The starting design is a helical minibinder of 85 residues, modelled against a bacterial OB-fold domain-containing protein from Pseudomonadota. Its second, third and fourth helices and nearby loops sit against the target's strands and loops.

Target sequence: MKTAAQSLIVLALTAFTLPSTAMSAELVTVADLHAKRSELGGKQVTVTGQVVKVNNDIMKRNFIHMQDGTGSGKTGKVIFTSQETAKVGDEISATGTVKLDVDFGMGYFYPVLVEKAAFKPAK

Starting binder sequence: SEKEEKFLNYILSLNDEEAEKFYKKLIKKAKEVHNDPDNYSEEAPKRFYKKMLRLMKTEEGRKEFHEILLEFFGGHKDELFKLTQ

Predicted complex (target, then binder):
């Protein structure tokens, strides 16, 4: 009886402390974002890295490409869409919502994007 | 704007042969402007081509097509308007 009650309390505290309530943002690497993209869909994430490409004012938004030294090839970069922008070379922390299988038409398809991102300096 | 109105009139005036030539230029320019070859798929232009053919059957569809192009090009609309030449 007491052991079963203690187990329920511990499980409740463990469940309460699990990041399932972190609708705020899960800190991820670029490689982890790609590897875990199916479980991250619809969730907010924060990625810290360096901006390597910026395409502004396309499809009512800006496209900011970032790398953080993890991953390789296509899994070495992540793309953020935002009404904010950045400059190539910036070191930033970017927070946004993971969207999967995004089709913009005219040949552009994104297995993962981080949308509606907000940017701040990494330092 | 005057350039957007001229572009709409261009879209409204295309016959089938002109629309085909315009589409080929359009896709090439979209690639240049978006500059994201790593996320480009040749299959999606085929679906967009079929969508264009459907929209171009009516004046209302051509207005919708015009708006789709303006939205895609965004701040790069001058590159889009050059295709009418």
């Amino acid at each position: 009886m007491k052991t079963a009650a203690q187990s329920l309390i511990v499980l409740a505290l463990t469940a309460f402390t699990l990041p399932s309530t972190a609708m705020s943002a899960e800190l991820v690497t670029v490689a982890d974002l790609h590897a875990k993209r199916s479980e991250l869909g619809g969730k907010q994430v924060t990625v810290t890295g360096q901006v390597v490409k910026v395409n502004n004012d396309i499809m009512k938004r800006n496209f900011i490409h970032m790398q953080d030294g993890t991953g390789s090839g296509k899994t070495g970069k992540v793309i953020f869409t935002s009404q904010e922008t950045a400059k190539v070379g910036d070191e930033i922390s970017a927070t946004g919502t993971v969207k999967l299988d995004v089709d913009f038409g005219m040949g552009y398809f994104y297995p993962v994007l981080v949308e509606k991102a907000a940017f701040k300096p990494a330092k | 704007s005057e350039k957007e109105e001229k572009f709409l009139n261009y879209i409204l005036s295309l016959n089938d042969e002109e629309a085909e030539k315009f589409y080929k230029k359009l896709i090439k320019k979209a690639k240049e402007v978006h500059n994201d070859p790593d996320n480009y798929s040749e299959e999606a232009p085929k679906r967009f081509y079929k969508k264009m053919l459907r929209l171009m059957k009516t004046e209302e569809g051509r207005k919708e097509f015009h708006e789709i192009l303006l939205e895609f090009f965004g701040g790069h609309k001058d590159e889009l308007f050059k295709l009418t030449q």

Binder Ile27, Phe48 and Phe72 gather around target Met106, while His34 lies against target Ile58, Phe63 and Tyr108. Backbone hydrogen bonds join binder Asn39 and Ser41 to target Phe109 and Gly107, and binder Glu71, Phe72 and Gly75 to target Met59 and Asp57. All structures and binding effects here are computed estimates that only experiments could confirm. Each step mutates the baseline, meaning the best binder so far, and is compared with it.

The first step changes Phe73, which only grazes target Asp57, to Lys. The variant comes out far behind in the prediction, with no reliable bound arrangement. So little contact is at stake that the ring may matter mainly for the binder's own packing.

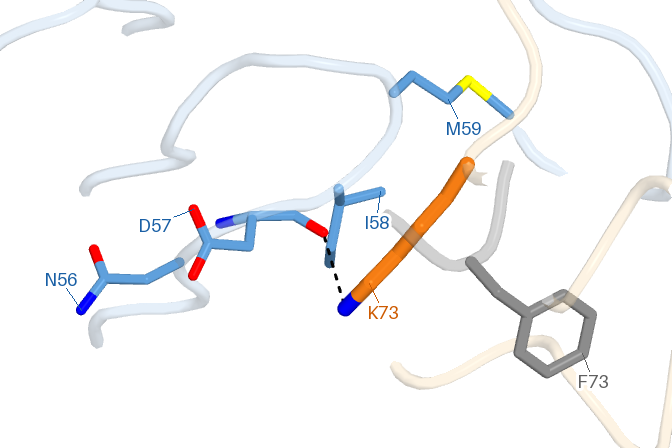
Phe73 to Lys near target Asp57 and Met59, with the old side chain gray, the new one orange and target residues blue. Each close-up shows one of several predicted models, with close polar atoms joined by dashes; the text goes by what most predictions agree on, which may be fewer bonds.

Lys31, at the fringe of target Tyr108, becomes Phe. Predicted affinity is about the same. The ring is just as peripheral, and binder Asp36 loses its contact with Tyr108. A hydrophobic side chain probably gains little unless it reaches the surface.

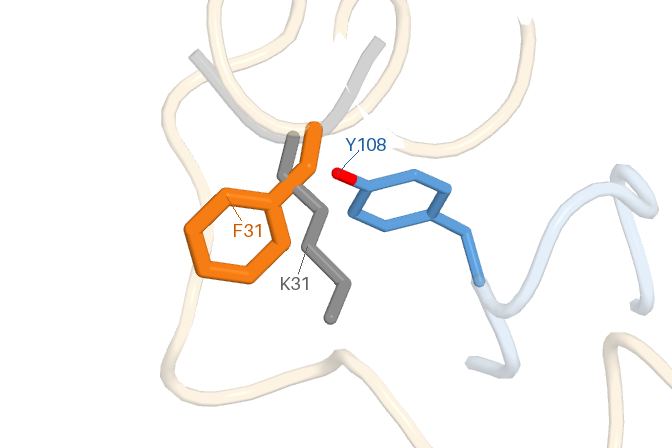
Lys31 to Phe beside target Tyr108.

Next come Ala30 to Tyr and Val33 to Phe. The alanine skims target Met106 and Tyr108, and the valine skims target Ile58. The pair is expected to make little difference. Both rings reach Ile58, and Tyr30 also lies against Met106 and Tyr108. Binder Phe72 loses Tyr108, however, so the bulk may simply trade one contact for another.

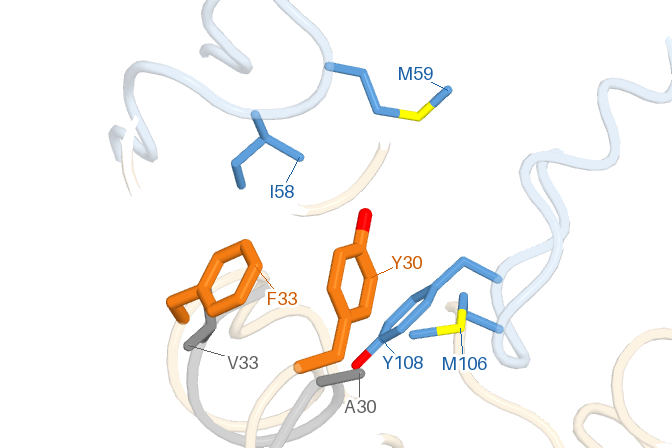
Ala30 to Tyr and Val33 to Phe, with target Ile58, Met106 and Tyr108.

Glu71 to Asp is combined with Gly74 to Arg. Glu71 bonds to the backbone of target Met59 and rests on target Lys60, while Gly74 hardly meets target Asp57. Predicted affinity decreases. Asp71 forms a salt bridge with Lys60 and Arg74 with Asp57, but position 71 loses its backbone bond. Exposed charge pairs may not repay a disturbed backbone, though neither mutation is tested alone.

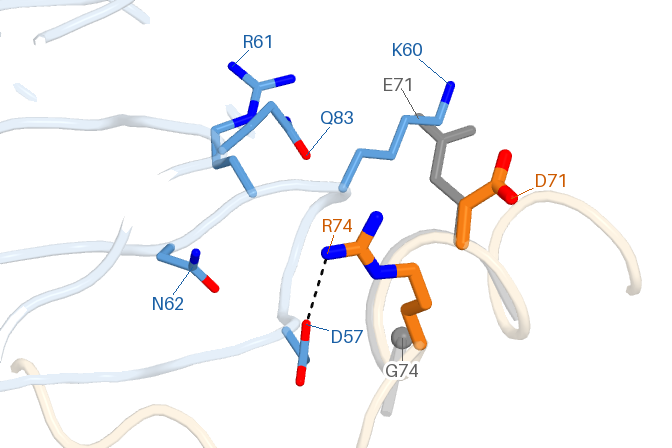
Glu71 to Asp and Gly74 to Arg, with target Asp57, Lys60 and Arg61.

Asp38, in faint contact with target Lys74, becomes Glu, and His76, hydrogen-bonded to the backbone of target Asn56, becomes Arg. The prediction hardly moves. Glu38 pairs with target Lys77, and Arg76 keeps the Asn56 bond while reaching target Asn55 and Ile58. Losses may cancel these gains, including the salt bridge from binder Arg47 to target Asp103.

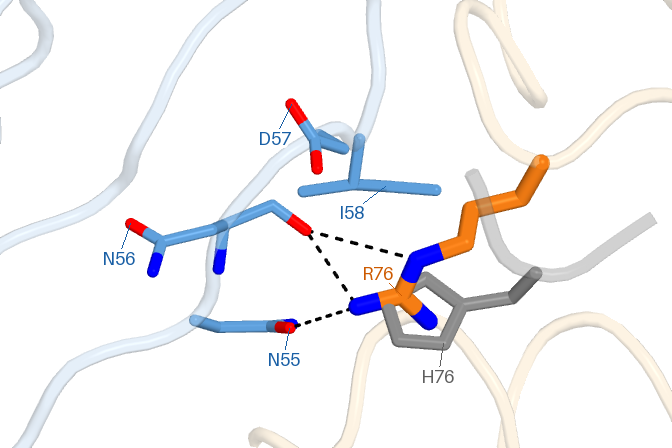
His76 to Arg, with target Asn55, Asn56 and Ile58.

His34 to Arg replaces a ring that touches target Ile58, Phe63 and Tyr108 and hydrogen-bonds to target Tyr110. The variant comes out level in the prediction. Arginine keeps those contacts and adds target Phe104 and a backbone bond to target Asn55. Binder Phe72 lets go of target Met59, which may offset the benefit.

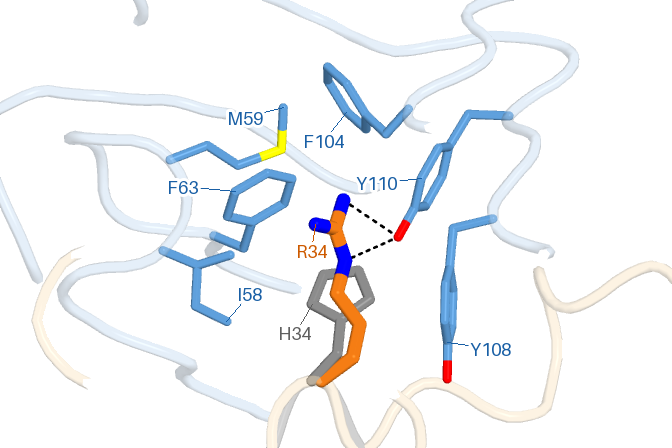
His34 to Arg among target Ile58, Phe63, Tyr108 and Tyr110.

Asn39, which bonds to the backbone of target Phe109 and leans on target Tyr110, is lengthened to Gln. Predicted affinity is essentially unchanged. Glutamine retains both interactions and reaches target Ile79. The backbone bond, available to either residue, is probably what counts.

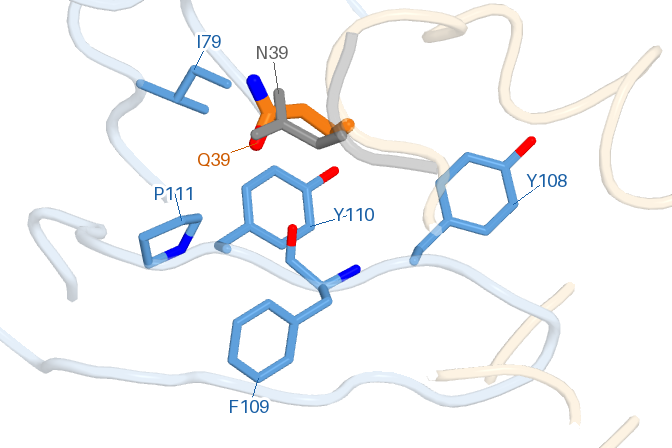
Asn39 to Gln, with target Ile79, Phe109 and Tyr110.

Phe73, with its slight contact to target Asp57, now changes to Asn. This is expected to be a much weaker binder, and no dependable complex emerges. A neutral polar group fares like lysine, suggesting that the trouble is loss of the ring rather than added charge.

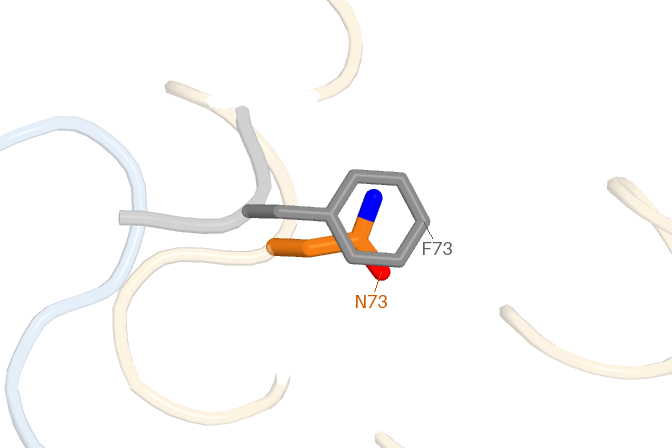
Phe73 to Asn, with no target residue near enough to draw.

Ala30, on the edge of target Met106 and Tyr108, becomes Ser. The mutation is expected neither to help nor to hurt. Serine stays on that edge, and with tyrosine also tolerated, the position seems undemanding.

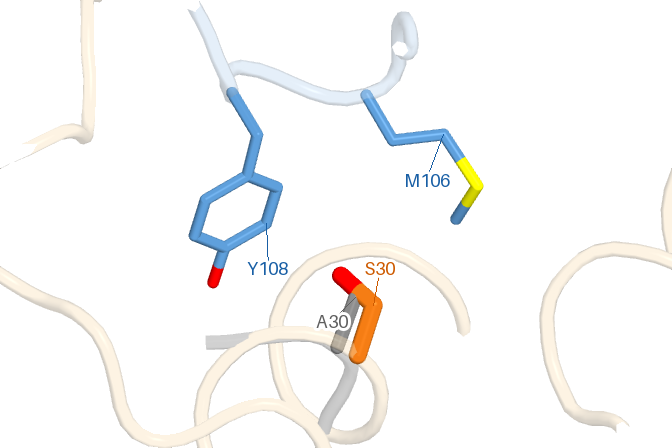
Ala30 to Ser beside target Met106 and Tyr108.

Val33 to Ala accompanies His34 to Arg. The valine brushes target Ile58, and the histidine contacts target Ile58, Phe63, Tyr108 and Tyr110. Predicted affinity is lower. Arg34 keeps these partners, while Ala33 remains marginal. Since Arg34 alone is neutral, trimming the valine is the likely cost, at least beside arginine.

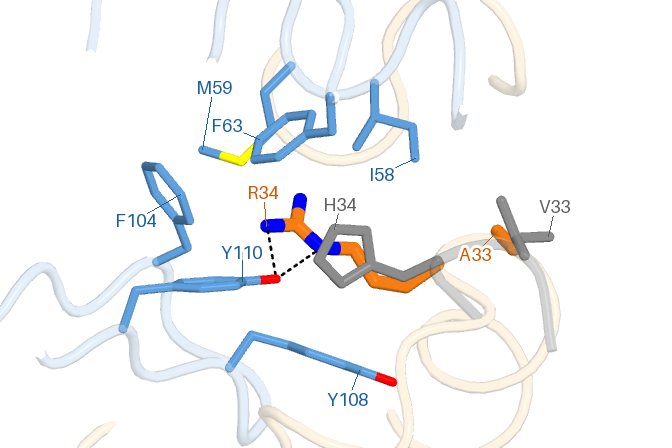
Val33 to Ala and His34 to Arg, with target Ile58, Phe63 and Tyr110.

His34, still among target Ile58, Phe63 and Tyr108 and bonded to target Tyr110, changes to Met. This variant comes out ahead in the prediction and becomes the baseline. Methionine gives up Phe63 and Tyr110, but nestles against target Ile58, Met59 and Tyr108, and its backbone bonds to target Asn55. A flexible, nonpolar chain plausibly suits this greasy patch better than histidine or arginine.

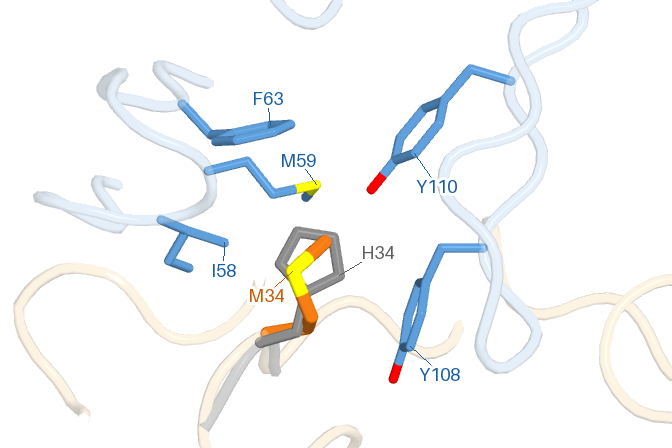
His34 to Met, with target Ile58, Met59 and Tyr108.

On the Met34 baseline, Asn39 to Gln is paired with Phe72 to Leu. Asn39 contacts target Phe109 and Tyr110, while Phe72 covers target Met59 and Met106 and bonds to the Met59 backbone. Predicted affinity decreases sharply. Gln39 behaves as before, and Leu72 touches both methionines but loses the backbone bond. Gln39 was harmless alone on the earlier baseline, which points to removal of the ring at 72.

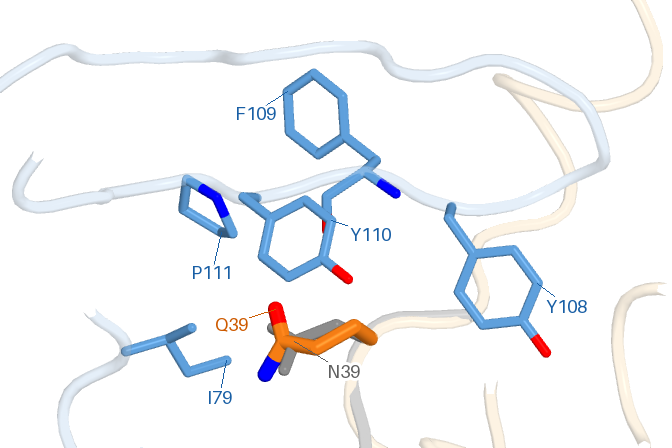
Asn39 to Gln beside target Ile79, Phe109 and Tyr110.

His76 to Lys comes with Thr84 to Leu. The histidine bonds to the backbone of target Asn56, and the threonine has no lasting target contact. Predicted affinity increases, and both mutations are carried forward. Lys76 hydrogen-bonds to target Asn55 and pairs backbones with target Asp57, binder Val33 gains a backbone bond to Asn55, and Leu84 stays off the interface. The new bonds could explain the gain, but so could leucine stabilizing the last helix.

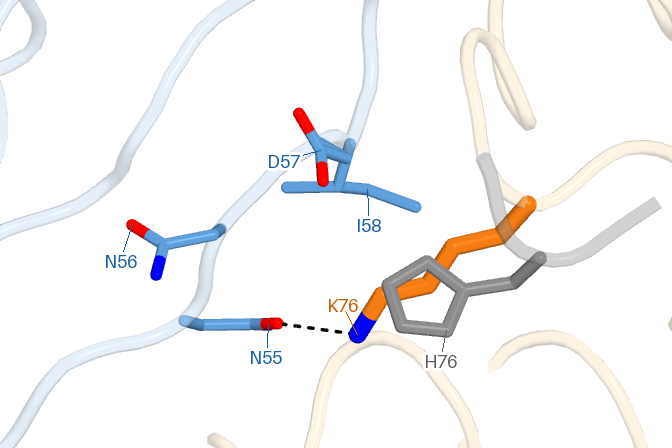
His76 to Lys, with target Asn55, Asn56 and Asp57.

Met34, lying on target Ile58, Met59 and Tyr108, becomes Phe. The mutation is expected to hurt. The ring keeps those neighbors and adds target Phe63 and Tyr110, so the contacts do not explain the decline. A rigid ring may fit less comfortably than methionine.

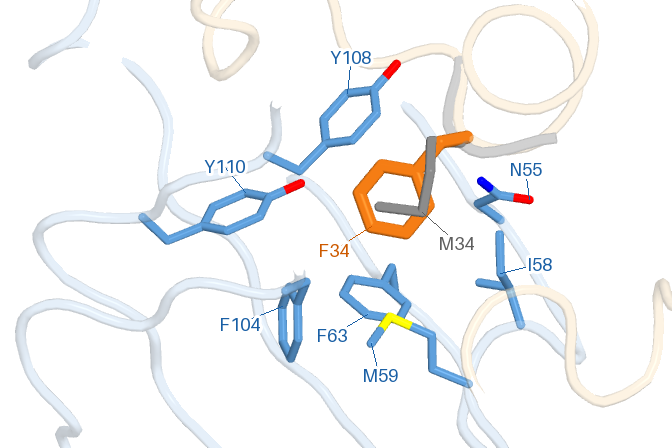
Met34 to Phe among target Ile58, Met59, Phe63 and Tyr108.

Asp36 to Ile and Glu71 to Met are made together. Asp36 hydrogen-bonds to target Tyr110, and Glu71 now has a salt bridge to target Lys60. Predicted affinity is far lower. Ile36 lies against target Tyr108 and Tyr110 without the hydrogen bond, Met71 only grazes target Met59, and binder Ile27 and Ala30 lose target Met106. Either lost polar interaction could be responsible.

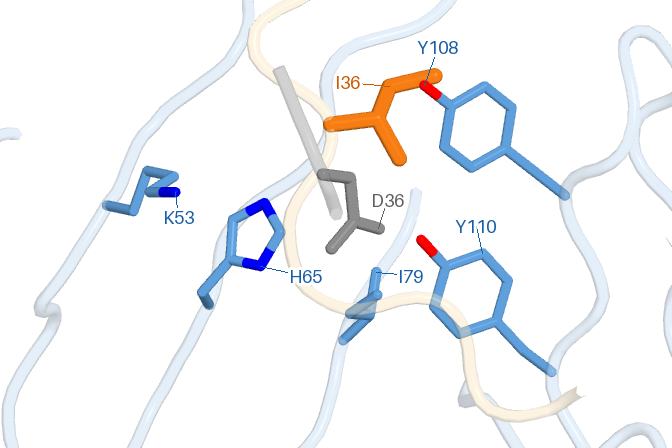
Asp36 to Ile, with target Tyr108 and Tyr110.

Phe73, which in this baseline rests on target Met106, changes to Ser. The design falls far behind in the prediction. Serine makes no stable target contact and the binder shifts, losing the contact from its Phe48 to Met106 and the backbone bond from its Gly75 to target Asp57. Again the ring appears to support the wider binding surface.

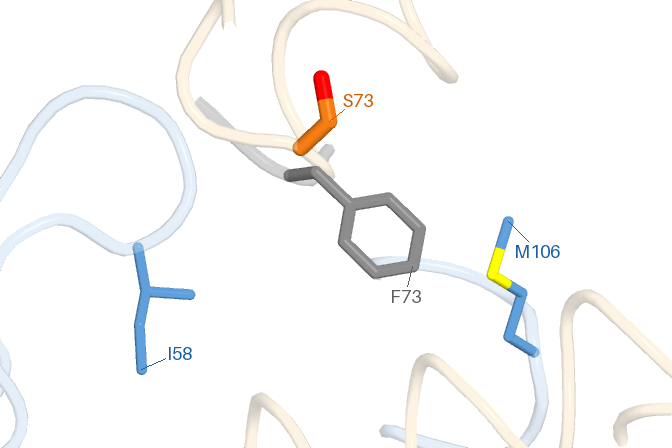
Phe73 to Ser near target Ile58 and Met106.

Pro45, which sits against target Gly107 in the binder's third helix, becomes Glu. The result is expected to be a stronger binder, and Glu45 joins the baseline. Glutamate scarcely meets Gly107, but binder Leu69 gains target Met106 and binder Phe72 regains target Tyr108. The benefit is probably indirect, as removing proline may let the helix and its neighbors settle.

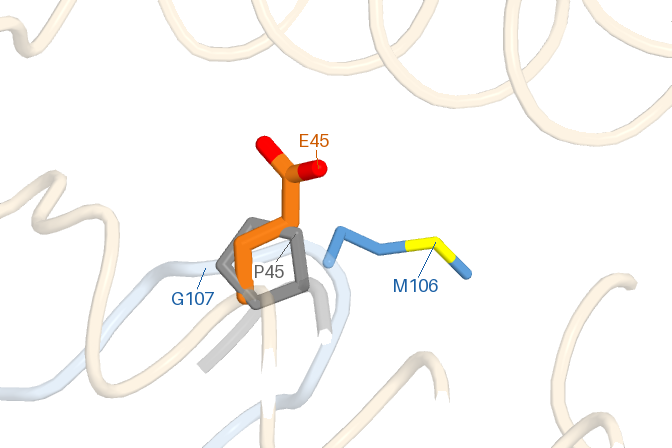
Pro45 to Glu beside target Met106 and Gly107.

Phe72 to Met is combined with Gly74 to Phe. Phe72 now spans target Met59, Phe104, Met106 and Tyr108, while Gly74 lightly touches target Asp57, Met59 and Lys60. The pair is expected to hurt badly. Met72 keeps only Phe104 and Met106, Phe74 leans on Lys60, and backbone bonds to Met59 and Asp57 disappear. Losing the ring, crowding the glycine's loop, or both could be the cause.

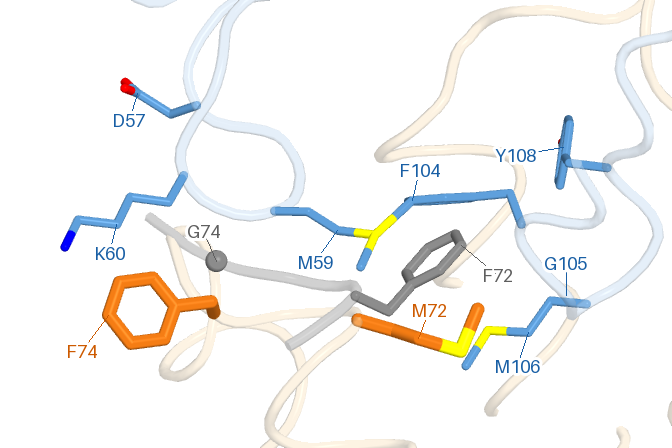
Phe72 to Met and Gly74 to Phe, with target Met59, Lys60, Phe104 and Met106.

Ala44, against target Gly107, becomes Leu. Predicted affinity stays about level, so alanine remains. Leucine touches target Phe109 instead, while binder Arg47 loses its salt bridge to target Asp103, perhaps an even exchange.

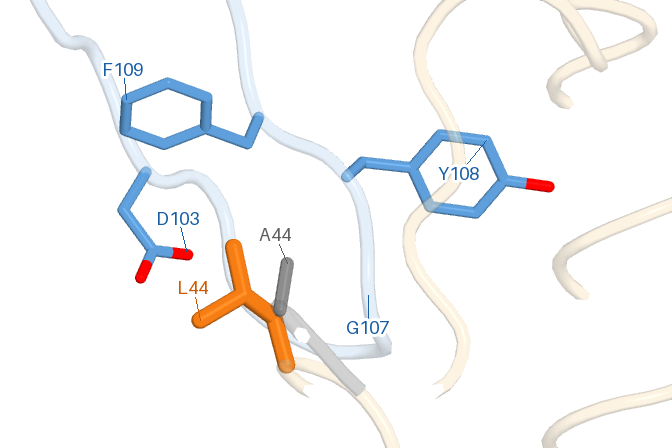
Ala44 to Leu, with target Asp103, Gly107 and Phe109.

The best design carries His34 to Met, Pro45 to Glu, His76 to Lys and Thr84 to Leu. It comes out far ahead of the start in the prediction, with a confidently modelled interface.

Final binder sequence: SEKEEKFLNYILSLNDEEAEKFYKKLIKKAKEVMNDPDNYSEEAEKRFYKKMLRLMKTEEGRKEFHEILLEFFGGKKDELFKLLQ

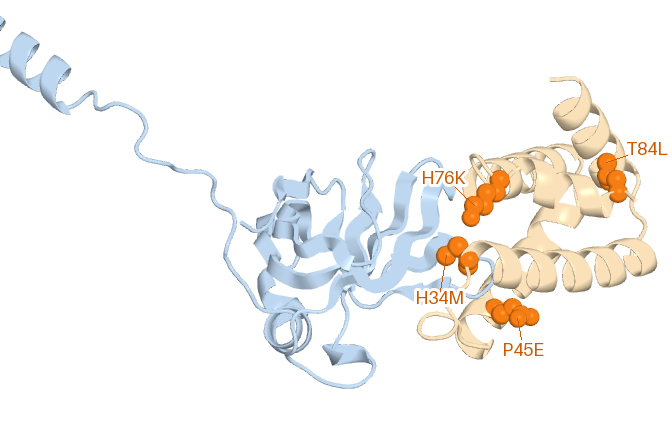
The final complex, with the target pale blue, the binder pale orange and the mutated side chains as orange spheres.

For this target, the predictions favor a hydrophobic surround for its Met106, supplied by binder Leu26, Ile27, Ala30, Phe48, Leu69 and Phe72. They favor flexible, nonpolar methionine at binder position 34, against target Ile58, Met59 and Tyr108, with at least valine's bulk at 33. Phenylalanine is preferred at both 72 and 73, even though 73 makes little direct contact, and glutamate is preferred to proline at 45.

Around this core, the predictions favor keeping backbone bonds from binder 39 and 41 to target Phe109 and Gly107, and from binder 72, 75 and 76 to target Met59 and Asp57. Lys76 with Leu84, the acidic Asp36 and Glu71, and the small Gly74 are also favored, though each was tested only in paired mutations. They argue against polar residues at 73, nonaromatic ones at 72, and adding bulk or salt bridges merely to make more contacts.